Side-chain swaps in a nanobody designed against 4a-hydroxytetrahydrobiopterin dehydratase

A helical glutamate, met by two binder arginines at once, marked the modelled binding site on the target, 4a-hydroxytetrahydrobiopterin dehydratase from a Flavobacteriaceae bacterium. The binder was a nanobody of 118 residues. All structures were predicted, and every effect came from comparing computed interfaces, with nothing measured.

Target sequence: MTLYTSNTYAIALEEAAEHWHWLNGALNAEFLFLDFKEAFAFMQQVANLAENHQHHPDWQNIYNKVQIRLHTHDQKAVTDLDIELAKSISALYEKLISAKI

Starting nanobody: EVQLVESGGGLVQAGGSLRLSCAASGSIFTYLASRWYRQAPGKQRELVASISSNGIIYYVDSVKGRFTISRDNAENTLYLQMNSLKPEDTAVYYCWDRRYGRGVFIYWGQGTQVTVSS

Here is the predicted structure of the unmutated complex.
């Protein structure tokens, strides 16, 4: 299992790096939506991704915002599990926003 | 609302350099990210580089080390410095902009032709 740092995470994320930043030893993203219903629908789909990956985020929703923090608790680090989930979440978001013009 | 206008394309010999610009106008929406895409004849449009409002940059492998994306936030202008150009870089280059207002909005430029001759 690879451990990542503030200098290596973005390369591993590839094009998904646009959505994520390093803060306090974790990957962090904020996803914005039109309203609460869109934000919550996104969260439901992220929940499915988390189950498929068997890896789950620390996250919160504030109205039209979904804030997601990824790290691997038992490693106290960012690992491949975080990178792969982050990529899947970013791909989901890209699909959702590209369906709107 | 947002209008993106590209410039800087043209014909250049292999090994040469070009600098593309993309000026954004007319928007009060919060800037989130910018990208350059390109589309070669007969191929699908592909991502070349991206830069986020947090300064996170990505390049596809084929341009890494040769191209530099940057943004002047005060002038709302996105740049792509293209060095060591190859015939394979021949394409129409498009700028792309993601902003937030009442929801998320994506804007595309009209495209600028880059032709690299051998």
């Amino acid at each position: 299992m690879t451990l990542y740092t503030s200098n290596t995470y973005a390369i591993a994320l590839e094009e998904a790096a646009e959505h994520w930043h390093w803060l306090n030893g974790a990957l962090n993203a904020e996803f914005l939506f039109l309203d609460f219903k869109e934000a919550f629908a996104f969260m439901q789909q992220v929940a499915n991704l988390a189950e498929n990956h068997q890896h789950h985020p620390d996250w919160q929703n504030i109205y039209n915002k979904v804030q997601i923090r990824l790290h691997t608790h038992d490693q106290k680090a960012v690992t491949d599990l975080d990178i792969e989930l982050a990529k899947s979440i970013s791909a989901l978001y890209e699909k959702l926003i590209s369906a709107k013009i | 609302e947002v209008q993106l206008v590209e410039s800087g394309g043209g014909l250049v010999q292999a090994g040469g350099s070009l600098r593309l610009s993309c000026a954004a106008s007319g928007s009060i929406f919060t800037y989130l990210a910018s990208r350059w895409y390109r589309q070669a004849p007969g191929k699908q449009r592909e991502l070349v580089a991206s830069i986020s409002s947090n300064g996170i940059i990505y390049y596809v492998d084929s341009v890494k080390g040769r191209f530099t994306i940057s943004r002047d936030n005060a002038e709302n202008t996105l740049y792509l410095q293209m060095n060591s150009l190859k015939p394979e870089d021949t394409a129409v280059y498009y700028c792309w902009d993601r902003r937030y207002g009442r929801g998320v909005f994506i804007y595309w430029g009209q495209g600028t032709q880059v032709t690299v001759s051998s």

Residues were numbered sequentially along each chain, without an antibody numbering scheme. In the starting model, binder R35 (CDR1) and R98 (CDR3) each formed salt bridges with that glutamate, target E18, and with target E94, while binder A33 and S52 lay against E18. In CDR2, I56 rested on target A17, and Y58 on target E14 and E15. In CDR3, Y100 reached target L32 and N64, and I106 met target I97.

The first mutant carried Y58F, at the tyrosine lying against target E14 and E15. It was predicted to bind about as tightly as the starting design, and the swap was not kept. The phenylalanine touched the same glutamates, suggesting that the ring made this contact and the hydroxyl added little.

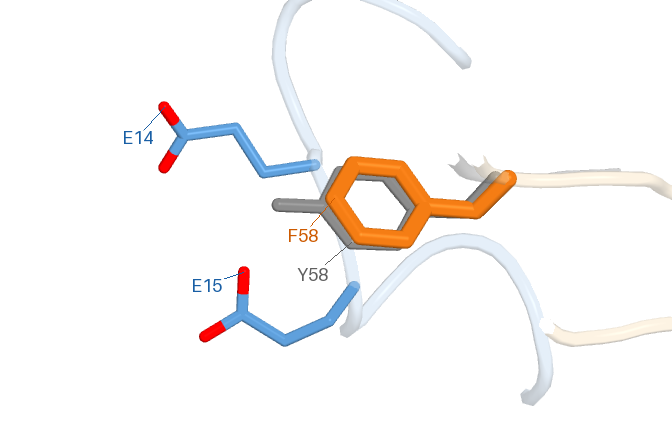
Y58F beside target E14 and E15, with the old side chain in gray, the new one in orange and target residues in blue. Throughout, dashed lines are the polar contacts of just the one model drawn; the text goes by what most predictions agree on, which may be fewer bonds.

The next mutant combined Y58R with W96Y, replacing the ring on target E14 and E15 and a CDR3 tryptophan that only grazed target E18. With these swaps, the modelled binder held the target less firmly. R58 touched only E15, and the nanobody shifted. Binder N54 gained target A10 and binder R98 reached target H19, but S52 left E18, I56 left A17, and R98 traded its E18 salt bridge for a backbone hydrogen bond. The losses probably outweighed the gains.

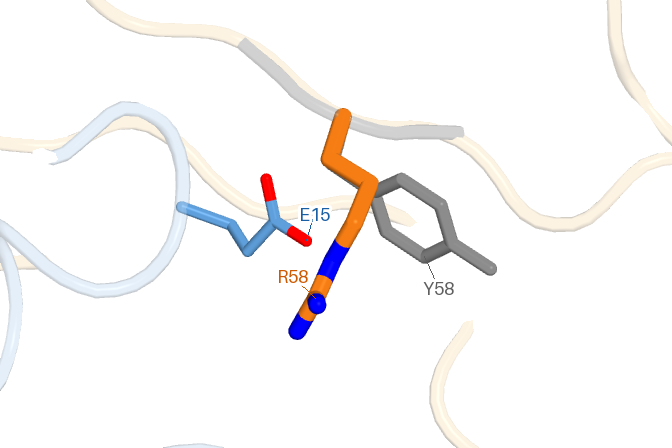
Y58R near target E15, with the old binder laid onto the new pose.

S52Q and V104W changed the serine against target E18 and a CDR3 valine that brushed target L32, Y93 and I97. The prediction classed this mutant as strongly affinity-reducing. No reliable binding arrangement emerged. Both swaps added bulk, so crowding at either position was possible.

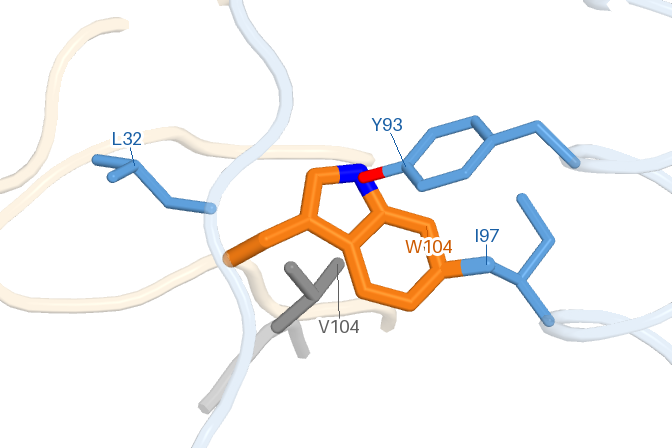
V104W with target L32, Y93 and I97.

I56L was paired with Y100S. The isoleucine had rested on target A17, while the tyrosine had lain against target L32 and hydrogen-bonded to target N64. Together the swaps greatly weakened predicted binding, and the nanobody could not be placed with confidence. Serine was probably too short to cover L32, although the different branching of leucine might also have mattered.

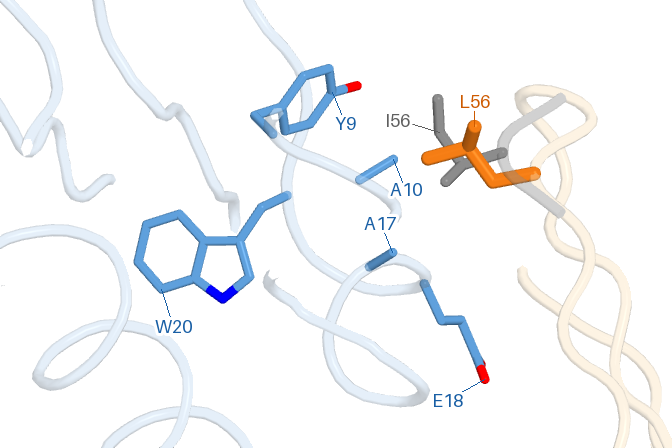
I56L among target Y9, A10, A17, E18 and W20.

I56F and I106L replaced the isoleucines that touched target A17 and I97, respectively. Given these swaps, computed binding dropped sharply. The complex was too uncertain for contacts to be read. Both positions stayed hydrophobic, which suggested that size or shape mattered at one or both.

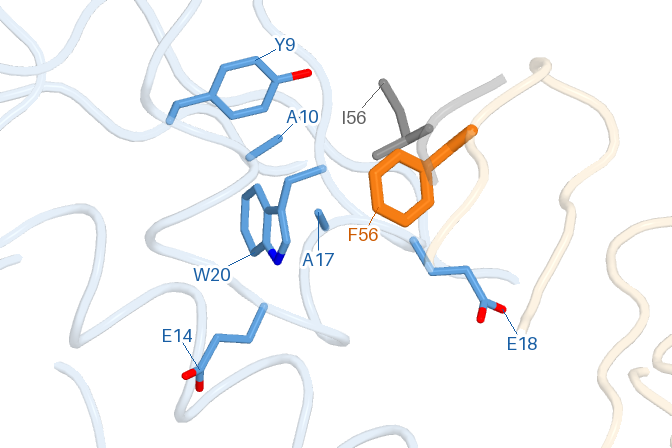
I56F near target Y9, A10, E14, A17 and W20.

N54H, at a CDR2 asparagine barely within reach of target H21, came with Y58F, at the ring on target E14 and E15. This mutant was predicted to bind more tightly than the starting design and became the best design so far. Binder H54 now lay against H21, while F58 kept both glutamates. Since Y58F alone had been neutral, the gain most likely came from the histidine, whose ring offered H21 a broader surface than an amide did.

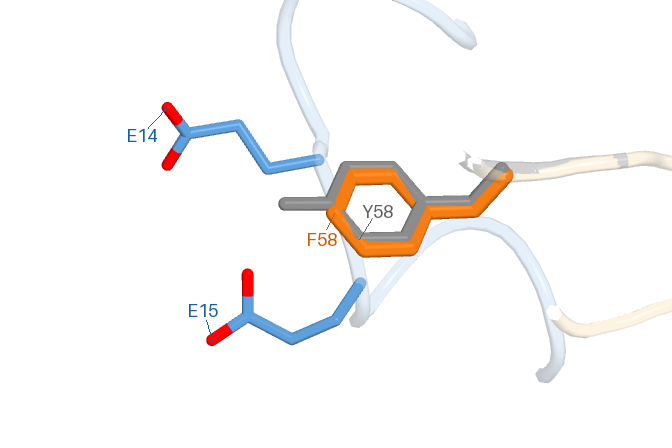
Y58F alongside target E14 and E15.

On that background, L32I altered a CDR1 leucine that touched the target's own L32, and F58Y returned the hydroxyl to the ring on target E14 and E15. With this pair, the binder was expected to hold the target less firmly. Y58 kept its contacts, but binder I32 scarcely reached the target leucine. Given the earlier tie at position 58, the loosened hydrophobic contact was the likelier cause.

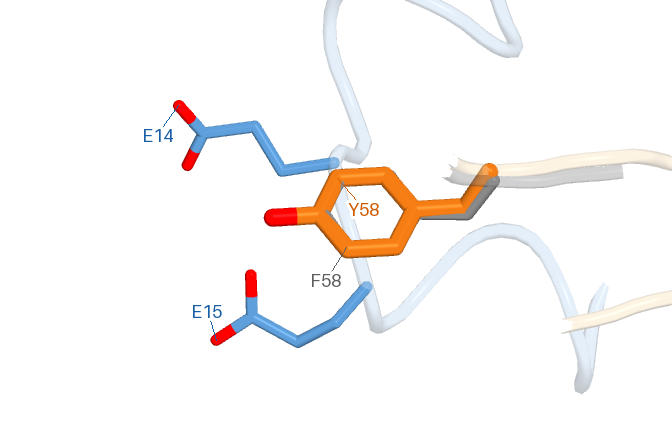
F58Y beside target E14 and E15.

L32F changed the same binder leucine opposite target L32, and S50D changed a CDR2 serine that skimmed target E18. The mutant was classed as strongly reducing predicted affinity, and it had no dependable placement. An aspartate near E18 might have been repelled by the like charge, or the phenylalanine might have been too large.

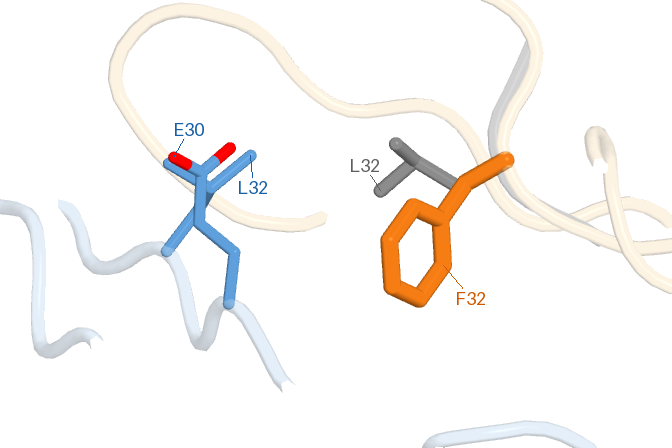
L32F near target E30 and L32, with the mutant laid onto the earlier design's pose.

I56V, made alone, trimmed one carbon from the side chain on target A17. The swap improved predicted binding and was carried forward with H54 and F58. The valine kept A17 and also touched target H21. A smaller side chain with the same branching near the backbone plausibly let CDR2 settle closer to the target.

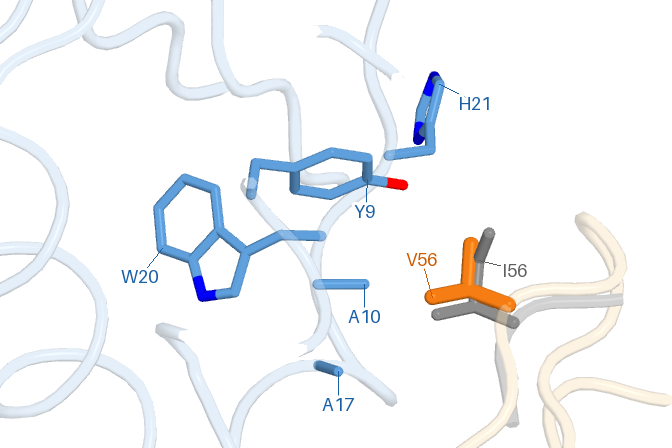
I56V among target Y9, A10, A17, W20 and H21.

V56L and G103R replaced that valine, on target A17 and H21, and a CDR3 glycine at the fringe of target F33 and L34. Modelled binding fell far below that of the best design so far, and no trustworthy complex was obtained. Leucine might have fitted poorly at 56, or the loop might have needed the small size and flexibility of glycine at 103.

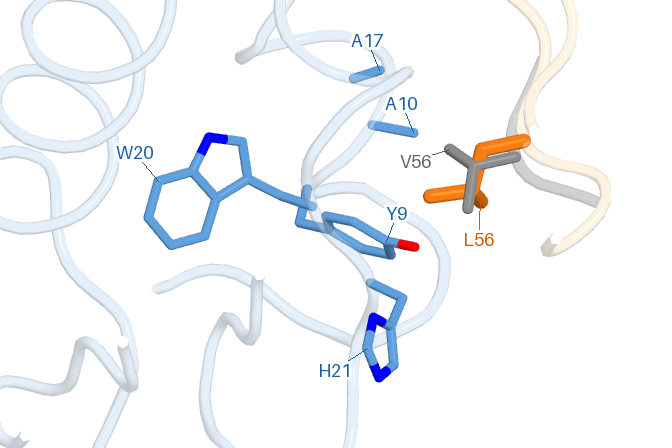
V56L with target Y9, A10, A17, W20 and H21.

H54S and V56I changed both binder residues lying on target H21, the valine also touching target A17. This mutant was predicted to bind far less tightly than the best design so far. S54 made no lasting contact and I56 kept only A17. Losing H21 from both positions was the likely cost.

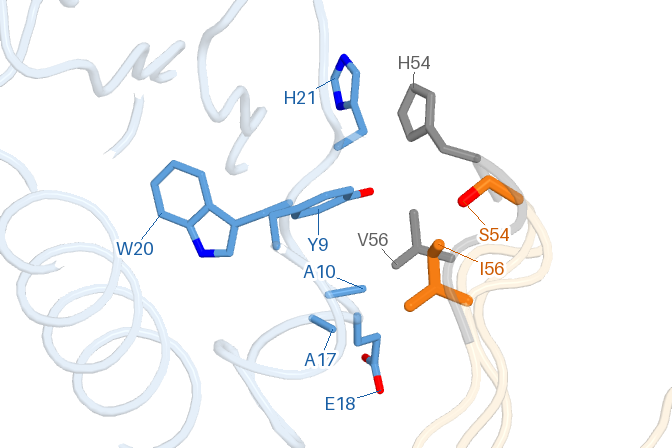
V56I and H54S near target Y9, A17, E18, W20 and H21.

R98M removed a CDR3 arginine that, in the best design so far, formed a salt bridge with target E18. With this single swap, the modelled binder held the target far less firmly, and its position became uncertain. Methionine is also long and flexible but has no charge, so the charged arginine tip appeared to anchor the nanobody on this acidic surface.

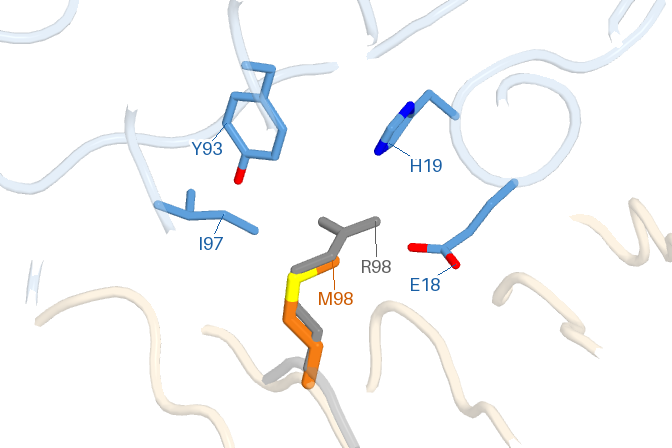
R98M near target E18, H19, Y93 and I97, with the mutant laid onto the earlier design's pose.

F58R and Y100E replaced the ring on target E14 and E15 and the ring that met target L32 and N64. The computed classification was strongly affinity-reducing, with no convincing placement. A glutamate probably suited the hydrophobic L32 poorly. Arginine at 58 had again appeared in a losing pair despite its acidic neighbours, hinting that a flat ring served better there than an opposite charge.

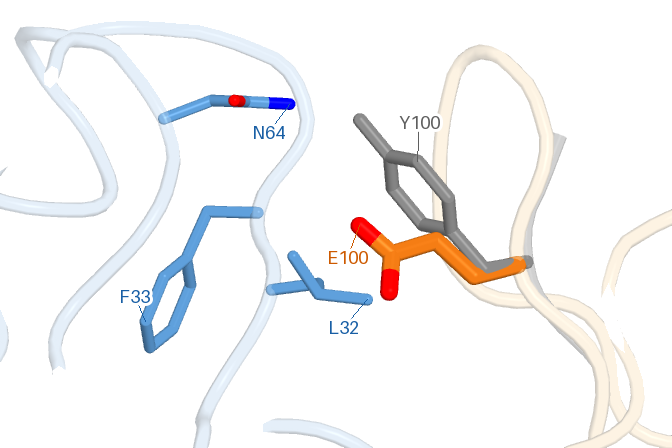
Y100E near target L32, F33 and N64, with the mutant laid onto the earlier design's pose.

F58H and G103M changed the phenylalanine on target E14 and E15 and the glycine that brushed target F33 and L34. The pair severely weakened predicted binding and left no reliable contacts to inspect. A side chain at 103 might have disturbed the loop, though the smaller, more polar ring at 58 could equally have contributed.

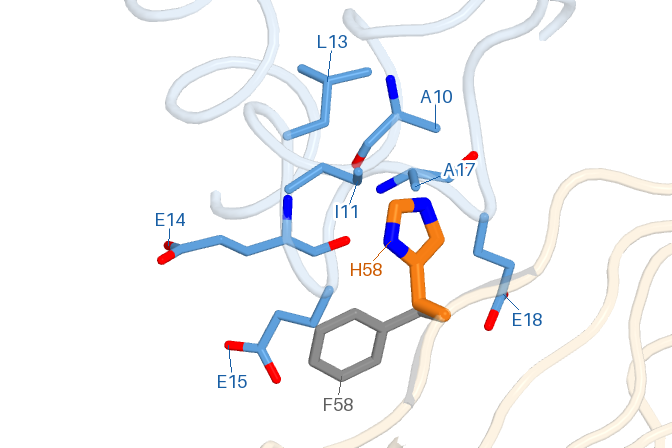
F58H near target A10, E14, E15 and E18, with the mutant laid onto the earlier design's pose.

Y100F and V104Y both lay in CDR3. The tyrosine had touched target L32 and hydrogen-bonded to target N64, while the valine only grazed target L32 and Y93. Given these swaps, predicted binding rose, and the mutant became the best design so far. F100 gave up the N64 bond but spread across target L32, F33 and L34. Y104 lay against target F33, L34, I97 and K100, and hydrogen-bonded to target E38 and the L34 backbone. Fuller cover of this hydrophobic patch, with polar bonds at its rim, probably explained the gain, though neither swap was tested alone.

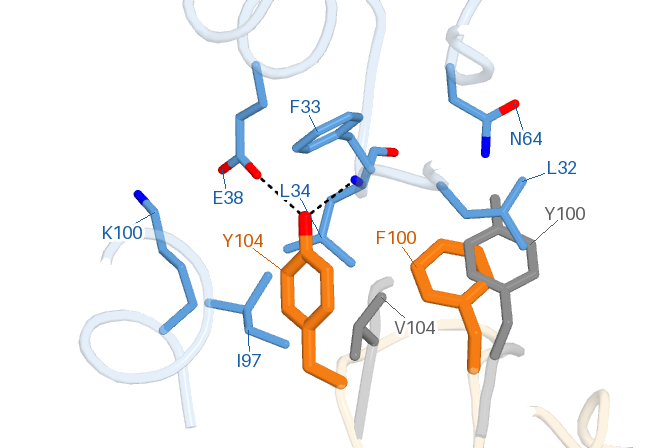
V104Y and Y100F with target L32, F33, L34, E38, N64, I97 and K100.

R98T and Y104Q replaced the arginine, now bridging target E18 and E94, and the tyrosine that covered the patch around target F33 and bonded to E38. This mutant was expected to bind far less tightly than the best design so far. The nanobody moved, T98 found no stable partner, and Q104 instead touched and hydrogen-bonded to target Y93. The loss of both a charged anchor and an aromatic contact seemed sufficient explanation.

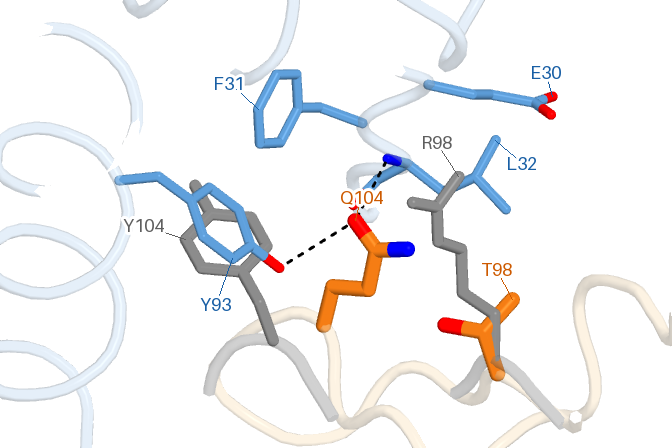
Y104Q and R98T with target E30, F31, L32 and Y93, with the old binder laid onto the new pose.

R35N removed the other arginine bridging target E18 and E94, and Y104F changed the tyrosine that bonded to target E38 and the L34 backbone. With both swaps, the binder was predicted to hold the target much less firmly. No well-defined complex resulted. Asparagine could not form salt bridges and phenylalanine lacked the hydroxyl, so either loss, or both, might have been responsible.

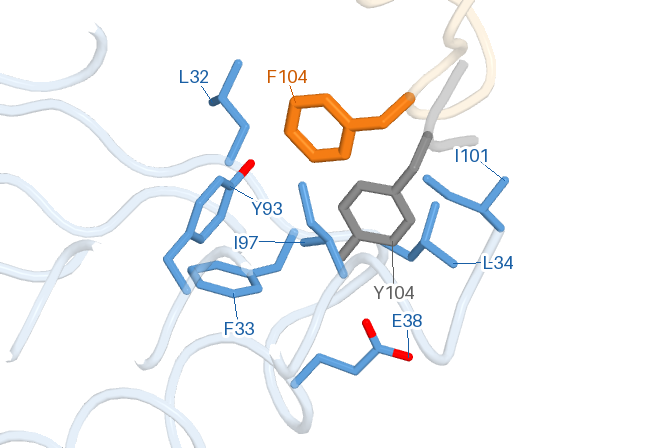
Y104F near target F33, L34, E38 and I97, with the mutant laid onto the earlier design's pose.

H54S and F100Y changed the histidine on target H21 and the phenylalanine across target L32, F33 and L34. The prediction classed the pair as strongly affinity-reducing. S54 hardly reached H21, and Y100 lost L34 while hydrogen-bonding to target N64 and the F33 backbone. The new bonds apparently did not repay the lost packing, although these modest changes did not fully explain so large a drop.

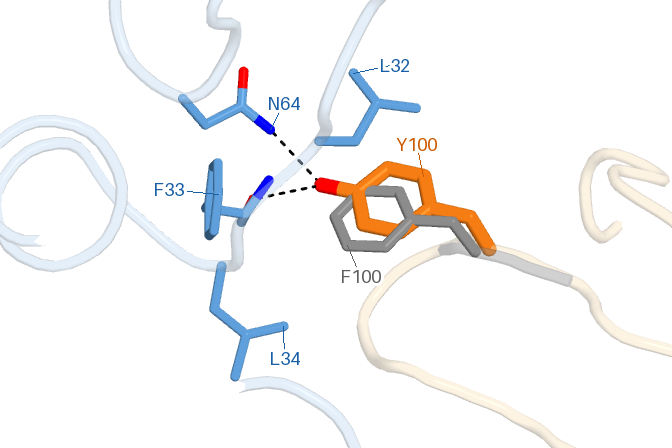
F100Y with target L32, F33, L34 and N64.

The best design overall carried N54H, I56V, Y58F, Y100F and V104Y. Its predicted binding was far better than that of the starting nanobody, and its interface was modelled with confidence.

Final nanobody: EVQLVESGGGLVQAGGSLRLSCAASGSIFTYLASRWYRQAPGKQRELVASISSHGVIFYVDSVKGRFTISRDNAENTLYLQMNSLKPEDTAVYYCWDRRFGRGYFIYWGQGTQVTVSS

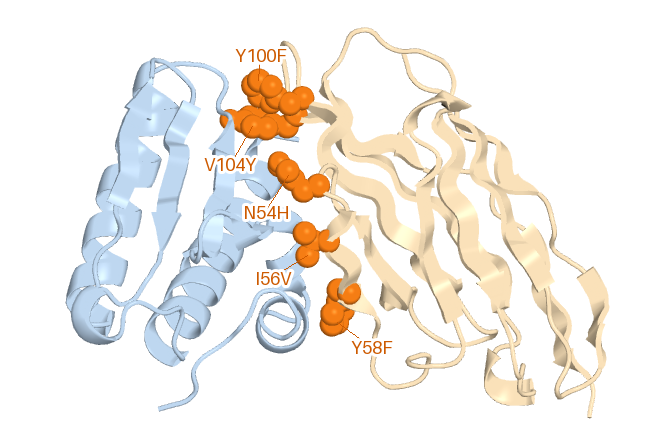
The whole final complex, with the target in pale blue, the binder in pale orange and the side chains that differ from the start as orange spheres.

Taken together, the predictions favored a binder with arginines at 35 and 98 facing target E18 and E94, with the small A33 and S52 alongside E18. The evidence was most direct for R98. In CDR2 they favored histidine at 54 against target H21, a compact valine at 56 against target Y9, A17 and H21, and phenylalanine or tyrosine at 58 over target E14 and E15. In CDR3 they favored phenylalanine at 100 together with tyrosine at 104, covering target L32 to L34 and bonding to target E38, while I106 ended against target I101.

The predictions disfavored removing either arginine, serine at 54, leucine or phenylalanine at 56, and charged or more polar replacements for the rings at 58, 100 and 104. They also went against replacing binder L32 or G103, and against aspartate at 50 or glutamine at 52, close to target E18. Most of these cautions came from paired swaps, so they applied more securely to the combinations than to any single residue.